Researcher: The target is a universal stress protein from Planctomycetia: MISIRRILVPTDFSDCATKAVRYAAELADKFGAELVLLHVVPDTVLALPDAVMPAPVPVTDLEALTEAGKVGLANLVTALGLQPRNPRREVRLGAPEQEIPAAAKDLGADLVCVGTHGRGGLARVFLGSVAEQVVRHAHCPVLTVRPDTH

The starting minibinder is: MRGERITLYVFHGGRVYELDLDEDSGRARVYRARDLDDPDLELVAEAPYESVASAFDVIQRARAR

Predicted complex (target, then binder):
């Protein structure tokens, strides 16, 4: 039996990610588990065609983006009526496909819940690139949530 | 008509378990595959469900066997 004490729910604030938060909240209530919302902010700028090498995002911009991520998570808590749960809110810098599995390990998550855009009509779920990397690399079970449209 | 598919990926014994929630019938179905890339799904459990939380119990029972 999977023991669930902490559920990590990464979000990019999309509708798919929002559905994942709703389902994770239901599971957190069922198991008495802590709910942790995560947003990952990119910390590098892709090189422009004429750039010699990629540049780090300036510290001031990273601080602003981190604060915006915190505000976004707070707004999501309000929009979904999660204030009574007071979910833990985390912002990390980096690539989501690397940072989400790392955060799950660092925070001791027992379940990762991700939203994804599935492609209906295929024999098997084709995950988005971030969700696929999370499923393949997480140390714990991963719950994916996608609309079955088409 | 919109529906939802909830998939739990558990790497116990190298196997993958999927949960399919059929809102029209109110039944949850659990399928098993050898790995993430295996197109052959085996139905290994089916039960009524009332919520995502109750449907999660169906996966846990199927995996524990």
């Amino acid at each position: 039996m999977i023991s669930i004490r902490r559920i990590l729910v990464p979000t990019d604030f999309s509708d798919c990610a929002t559905k994942a938060v709703r389902y994770a909240a239901e599971l957190a209530d069922k198991f008495g588990a802590e709910l942790v919302l995560l947003h990952v902010v990119p910390d590098t700028v892709l090189a422009l065609p004429d750039a010699v090498m990629p540049a780090p995002v300036p510290v001031t911009d990273l601080e602003a983006l981190t604060e915006a991520g915190k505000v976004g998570l707070a707004n999501l808590v309000t929009a979904l009526g999660l204030q009574p749960r007071n979910p833990r809110r985390e912002v990390r810098l980096g690539a989501p496909e690397q940072e989400i599995p790392a955060a799950a390990k660092d925070l001791g998550a027992d379940l990762v819940c991700v939203g994804t855009h599935g492609r209906g009509g295929l024999a098997r779920v084709f995950l988005g690139s971030v969700a696929e990397q999370v499923v393949r690399h997480a140390h714990c079970p991963v719950l994916t949530v996608r609309p079955d449209t088409h | 008509m919109r529906g939802e598919r909830i998939t739990l990926y558990v790497f116990h014994g190298g196997r993958v378990y999927e949960l399919d929630l059929d809102e029209d019938s109110g039944r949850a179905r659990v399928y098993r595959a050898r790995d993430l890339d295996d197109p052959d799904l085996e139905l290994v459990a089916e039960a009524p469900y009332e919520s995502v939380a109750s449907a999660f119990d169906v996966i846990q029972r199927a995996r524990a066997r």

All structures and binding changes here are computed predictions, not measurements.

With isoleucine in place of Leu8 and glutamine in place of Leu36, does the binder hold the target more tightly?

Modeller: No, predicted binding is weaker, so the starting design remains the baseline. Leu8, in the binder's first strand, grazes target Leu143, while loop residue Leu36 rests against target Glu132, Val135 and Arg136. The mutant has no reliable pose, and the two effects can't be separated.

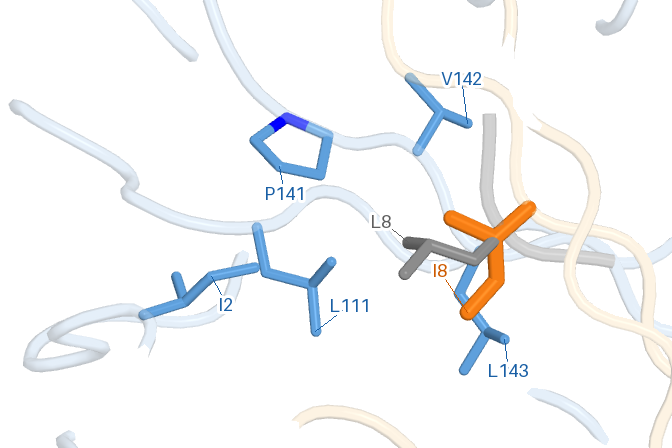
Isoleucine (orange) in place of Leu8 (gray), with target residues including Pro141, Val142 and Leu143 in blue. These views use one predicted model apiece and draw its polar contacts as dashes; the text goes by what most predictions agree on, which may be fewer bonds.

Researcher: Does binding get worse or better with lysine in place of Glu4 and isoleucine in place of Val52?

Modeller: Neither, by the prediction. Lys4, in the first strand, loses the glutamate's faint contact with target Lys19 and Asp148, and helix position 52 moves from target Tyr23 to Leu27. The pose shifts, with binder Leu36 leaving target Val135 and Arg136, and binder Ala53 leaving target Lys30. Neither substitution is kept.

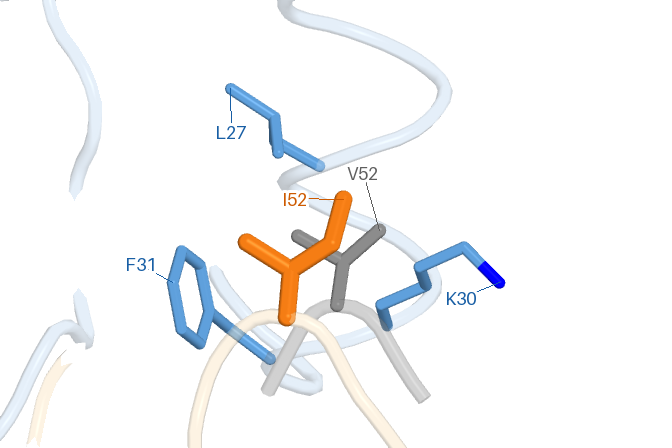
Isoleucine in place of Val52 near target Leu27, Lys30 and Phe31, with the old binder overlaid on the new pose.

Researcher: Is binding diminished with alanine in place of both Leu8 and Arg63?

Modeller: Yes, it is predicted to be, and the baseline stands. Leu8 lightly touches target Leu143, and Arg63, on the binder's helix, lies against target Ile2. Shortening both plausibly removes useful packing, but the mutant's pose is too uncertain to tell.

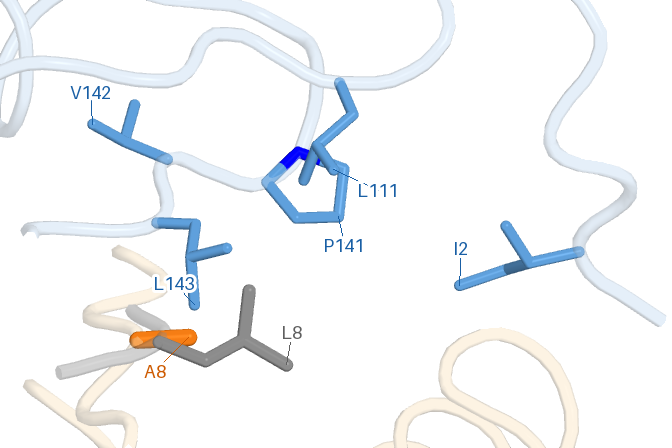
Alanine in place of Leu8, with target Ile2, Leu111 and Leu143.

Researcher: If built, would a mutant with phenylalanine in place of Leu8 and leucine in place of Arg63 beat the baseline?

Modeller: Probably not; they are modelled as even, so the baseline stays. Phe8 settles against target Leu143, Leu63 keeps the contact with target Ile2, and binder Tyr9 gains target Arg124. This pair of bulky hydrophobic side chains seems tolerated where the alanines are not.

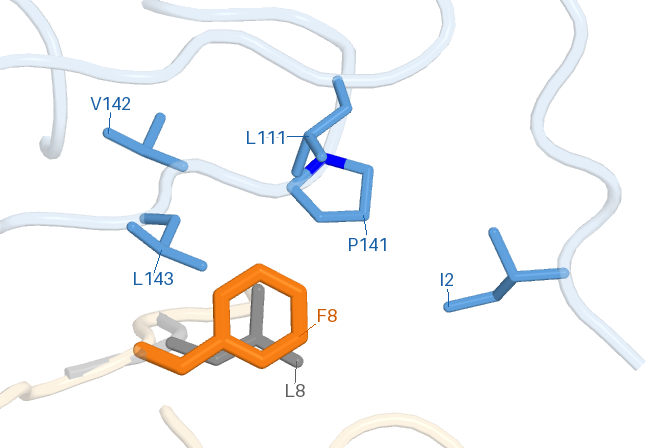
Phenylalanine in place of Leu8, with target Ile2, Leu111 and Leu143.

Researcher: Is binding tighter with alanine in place of Glu4 and glutamine in place of Leu36?

Modeller: No, it is computed to be weaker, and both are dropped. No dependable pose emerges. Glu4 only skims the target, whereas Leu36 covers target Val135 and its neighbours. Both mutants carrying polar Gln36 fall short, suggesting that this patch prefers a hydrophobic partner, though neither isolates that substitution.

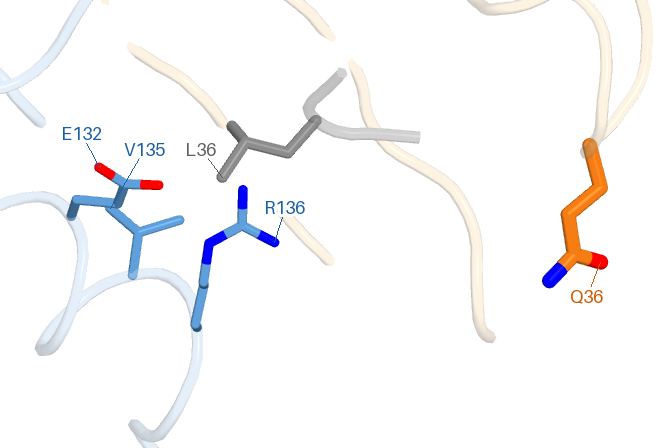
Glutamine in place of Leu36, overlaid on the earlier pose, with target Glu132, Val135 and Arg136.

Researcher: Is it better or worse with glutamate in place of Arg2 and aspartate in place of Val16?

Modeller: Worse, the prediction says, so neither stays. Loop residue Arg2 has no lasting target contact, and Val16, in the second strand, just reaches target Arg124. Aspartate generally suits strands less well than valine, but without a trustworthy pose the contacts offer no explanation.

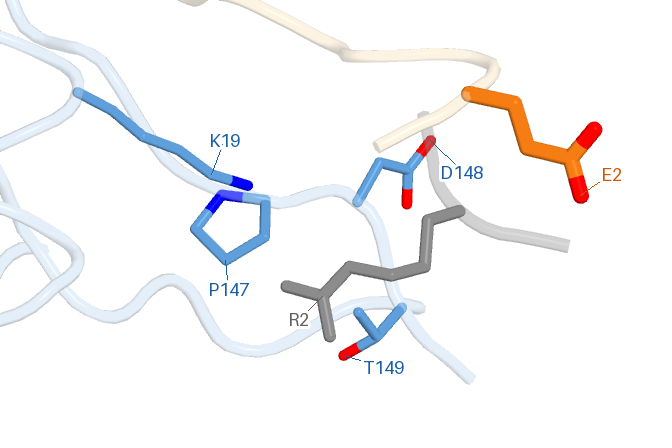
Glutamate in place of Arg2, overlaid on the earlier pose, with target Lys19, Pro147 and Asp148.

Researcher: Does glutamate in place of Gln60 diminish binding?

Modeller: No, predicted binding is about the same, and Gln60 stays. Either helix residue hydrogen-bonds to the backbone of target Ile2, and glutamate adds packing on target Met1. Binder Thr7, Tyr9 and Phe56 gain contacts with target Arg146, Leu127 and Ile2 respectively, without evident benefit.

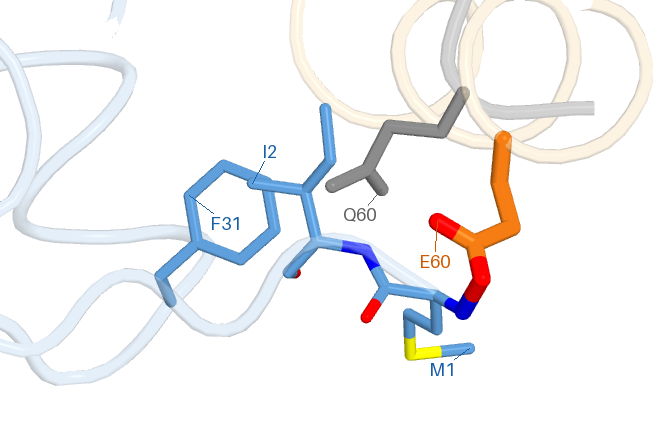
Glutamate in place of Gln60, with target Met1, Ile2 and Phe31.

Researcher: Would glutamate in place of Arg2, alone, beat the baseline?

Modeller: Probably not; a tie is expected, and it isn't kept. Where arginine makes no stable contact, Glu2 merely brushes target Asp148, Thr149 and His150. That points to Asp16, or the combination, as the earlier pair's problem.

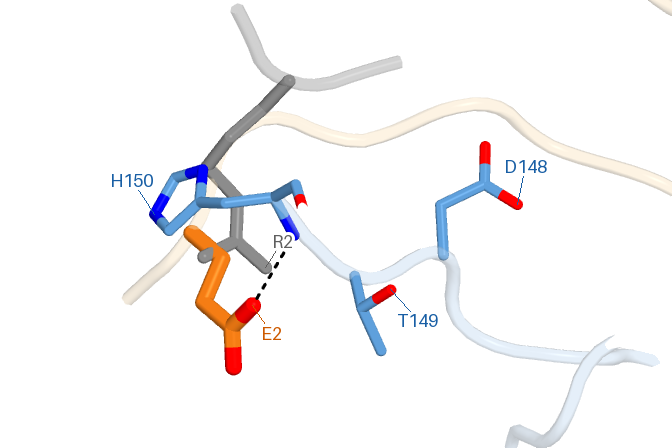
Glutamate in place of Arg2 near target Asp148, Thr149 and His150, with the old binder overlaid on the new pose.

Researcher: Do valine in place of Ile6 and leucine in place of Phe11 tighten binding?

Modeller: No, modelled binding is essentially unchanged, as is the baseline. In the first strand, Val6 keeps target Tyr23 and adds Leu143, while binder Glu4 settles on target Lys19. Leu11 only grazes target Val135, which phenylalanine packs against. Gains and losses may cancel.

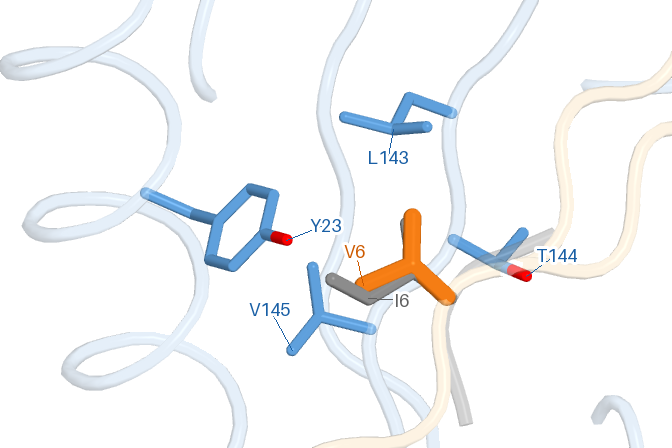
Valine in place of Ile6, with target Tyr23, Leu143 and Val145.

Researcher: Does arginine in place of Glu18 make binding worse or better?

Modeller: Most likely neither, as computed, so Glu18 remains. This second-strand glutamate forms a salt bridge with target Arg124. Arginine gives that up and hardly reaches target Phe126, while binder Leu8 gains target Val142. The bridge appears dispensable.

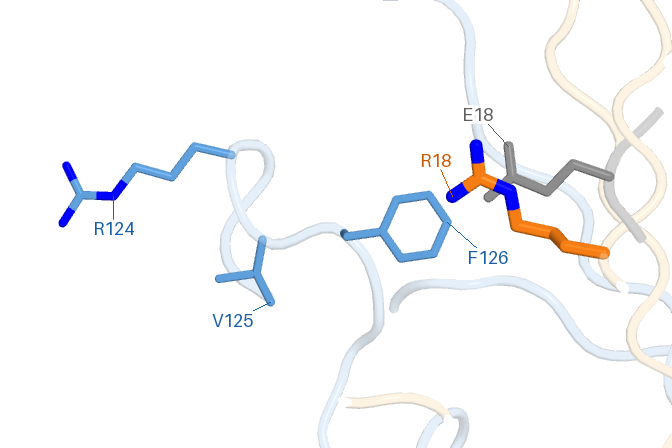
Arginine in place of Glu18, with target Arg124, Val125 and Phe126.

Researcher: Is binding diminished with isoleucine in place of Tyr9?

Modeller: No, it is predicted to hold level, and the baseline carries on. This first-strand position trades packing on target Thr144 for Arg124, and binder Leu41 picks up target Leu122. An aromatic ring seems unnecessary here.

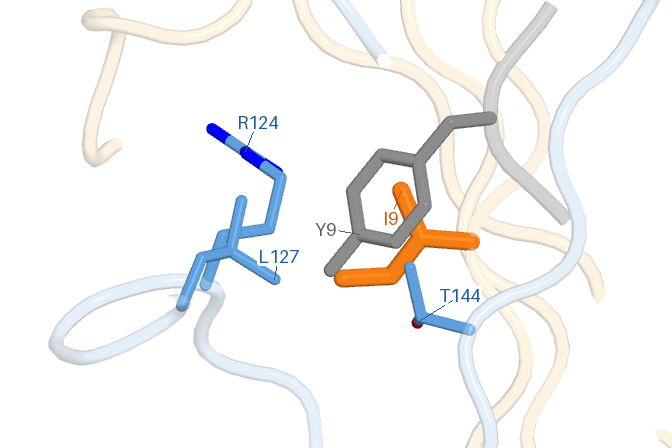
Isoleucine in place of Tyr9 near target Arg124, Leu127 and Thr144, with the old binder overlaid on the new pose.

Researcher: Would a binder built with phenylalanine in place of Arg5 outdo the baseline?

Modeller: Probably not; the prediction has them even, so Arg5 stays. The ring turns a glancing first-strand contact with target Asp148 into packing. Binder Tyr9 gains target Leu127, but binder Phe11 loses target Val135.

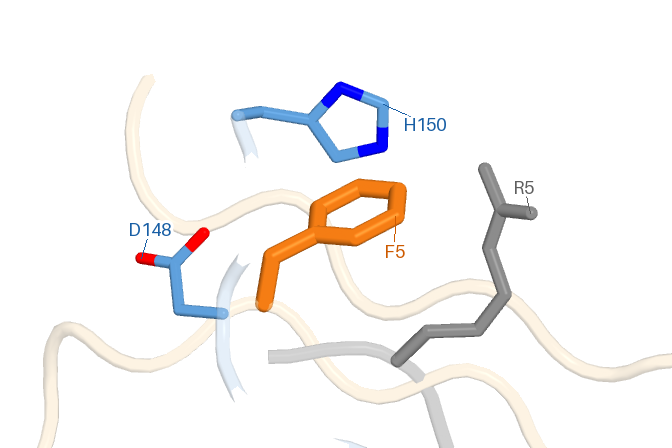
Phenylalanine in place of Arg5 near target Asp148 and His150, with the old binder overlaid on the new pose.

Researcher: Does the mutant with methionine in place of Glu4 bind more tightly?

Modeller: Yes, it is predicted to, and it becomes the baseline. Glutamate only skims target Lys19 and Asp148, but methionine nestles against target Lys19, Tyr23, Val145 and Arg146. A flexible, uncharged chain probably suits the ring and hydrocarbon stretches there. Binder Glu23 also gains a hydrogen bond to target Tyr23, and binder Phe56 meets target Ile2, although binder Gln60 loses its bond to that residue's backbone.

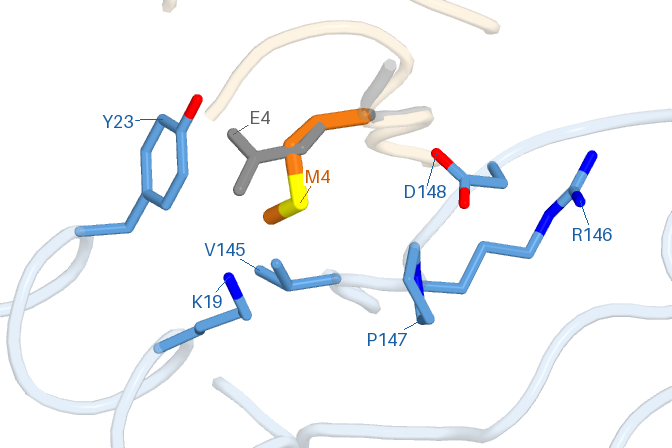
Methionine in place of Glu4, with target Lys19, Tyr23, Val145 and Arg146.

Researcher: Is binding worse or better with glutamate in place of Gln60 and methionine in place of Arg63?

Modeller: Far better, by the prediction, and both join the baseline. Gln60 now just packs against target Met1; glutamate adds packing on target Ile2 and restores the backbone hydrogen bond. Neither residue at binder position 63 holds a target contact. Binder Thr7 bonds to target Arg146 and binder Phe56 reaches target Leu143, though binder Met4 leaves target Val145 and binder Asp22 nears the like-charged target Asp148. Since Glu60 alone is neutral in the starting design, it can't simply take the credit.

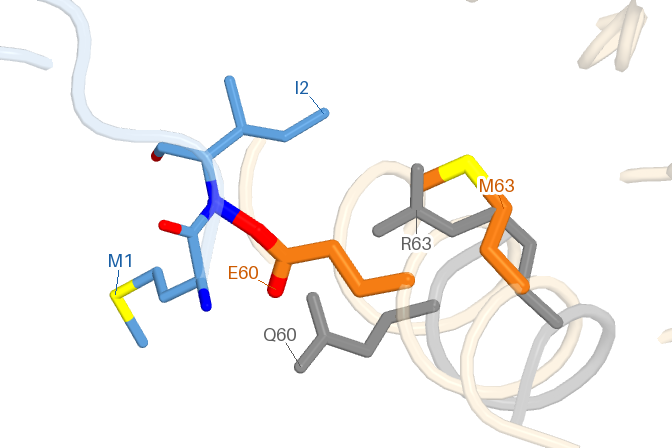
Glutamate in place of Gln60 and methionine in place of Arg63, with target Met1 and Ile2.

Researcher: Does alanine in place of Asp24 diminish binding?

Modeller: No, computed binding is enhanced, and Ala24 is carried forward. The loop aspartate sits near target Asp148, whereas alanine makes no lasting contact. Relief of charge repulsion is the likely reason, even though binder Thr7 loses its hydrogen bond to target Arg146.

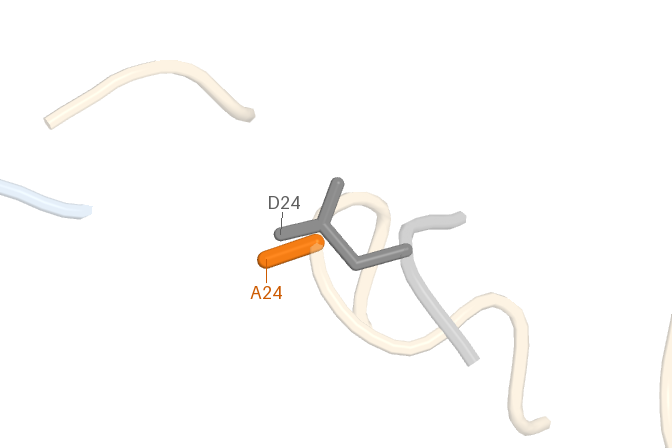
Alanine in place of Asp24, with no target residue near enough to show.

Researcher: Would putting glutamine back in place of Glu60 beat this baseline?

Modeller: Probably not; they are expected to be even, so Glu60 stays. Both lie against target Met1 and Ile2 and bond to the latter's backbone. The charge seems unimportant, hinting that Met63 matters in the earlier large gain, though its own contacts don't explain how.

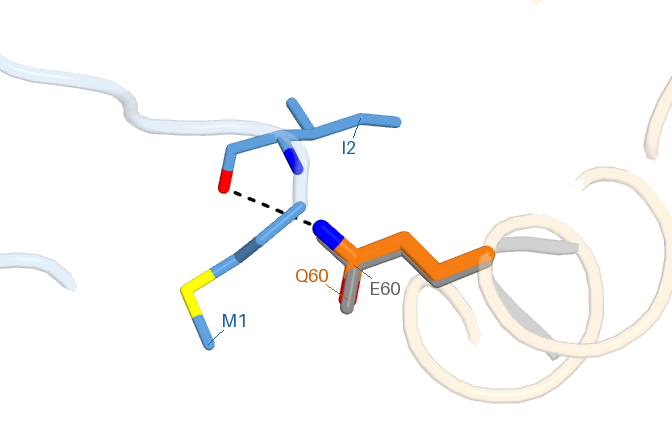
Glutamine in place of Glu60, with target Met1 and Ile2.

Researcher: Is binding tighter with leucine in place of Met4 and phenylalanine in place of Leu8?

Modeller: No, it is predicted to be far weaker, and both are discarded. Leu4 keeps target Lys19 and gains Val145, but loses Tyr23, Arg146 and Pro147. Binder Val52 also leaves target Tyr23. Phe8 extends beyond target Leu143 to Ile2, Leu111 and Pro141, and contacts form elsewhere with target Arg136 and Met1. Branched leucine may fit less well than methionine, or Phe8, tolerated earlier, may disturb this baseline.

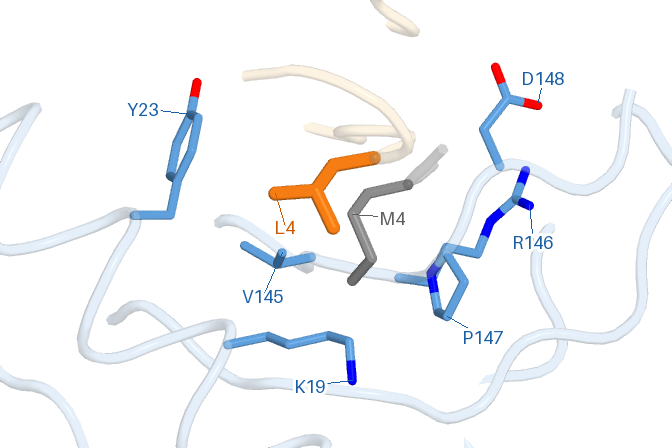
Leucine in place of Met4, with target Lys19, Tyr23, Val145 and Arg146.

Researcher: Does binding get worse or better with aspartate in place of Thr7?

Modeller: Worse, as modelled, so Thr7 is retained. Aspartate preserves the first strand's backbone pairing with target Thr144 and adds a salt bridge to target Arg146, but loses threonine's additional hydrogen bond to Thr144. Binder Tyr9, Phe11 and Leu36 lose contacts with target Leu127, Val135 and Arg124 respectively. The bridge apparently can't repay those losses.

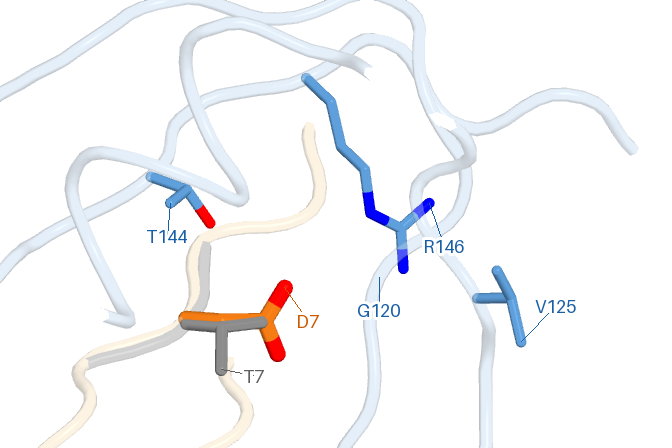
Aspartate in place of Thr7, with target Val125, Thr144 and Arg146.

Researcher: Which design is best overall?

Modeller: The one with methionine in place of Glu4 and Arg63, alanine in place of Asp24 and glutamate in place of Gln60. It is predicted to bind far better than the start, with a confidently modelled interface.

Its sequence is: MRGMRITLYVFHGGRVYELDLDEASGRARVYRARDLDDPDLELVAEAPYESVASAFDVIERAMAR

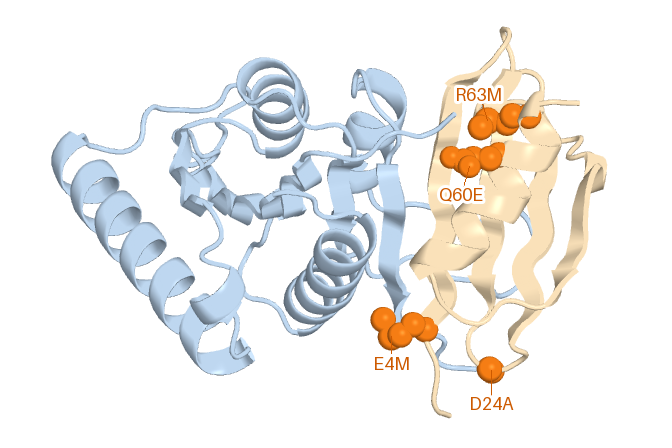
The final complex, with the target pale blue, the binder pale orange and the substituted side chains as orange spheres.

Researcher: What does this target want from a binder?

Modeller: The predictions favor a binder whose backbone, at positions 3, 5, 7 and 9, pairs with target Asp148, Arg146, Thr144 and Val142. Hydrophobic side chains accompany that pairing: methionine at 4 against target Lys19 and Tyr23, an aliphatic residue at 6, and leucine at 8 on target Leu143.

On the binder's helix, the favored design lays nonpolar Val52, Ala53 and Phe56 across target Tyr23, Leu27, Phe31 and Ile2. Glutamate or glutamine at 60 bonds to the backbone of target Ile2, and methionine at 63 may help indirectly. Binder position 36 appears to need a hydrophobic residue against target Val135 and Arg136.

The predictions disfavor aspartate at binder positions 7 and 24, and probably 16, as well as alanines at both 8 and 63, or Leu4 combined with Phe8. They give little reason to pursue salt bridges at the expense of existing packing.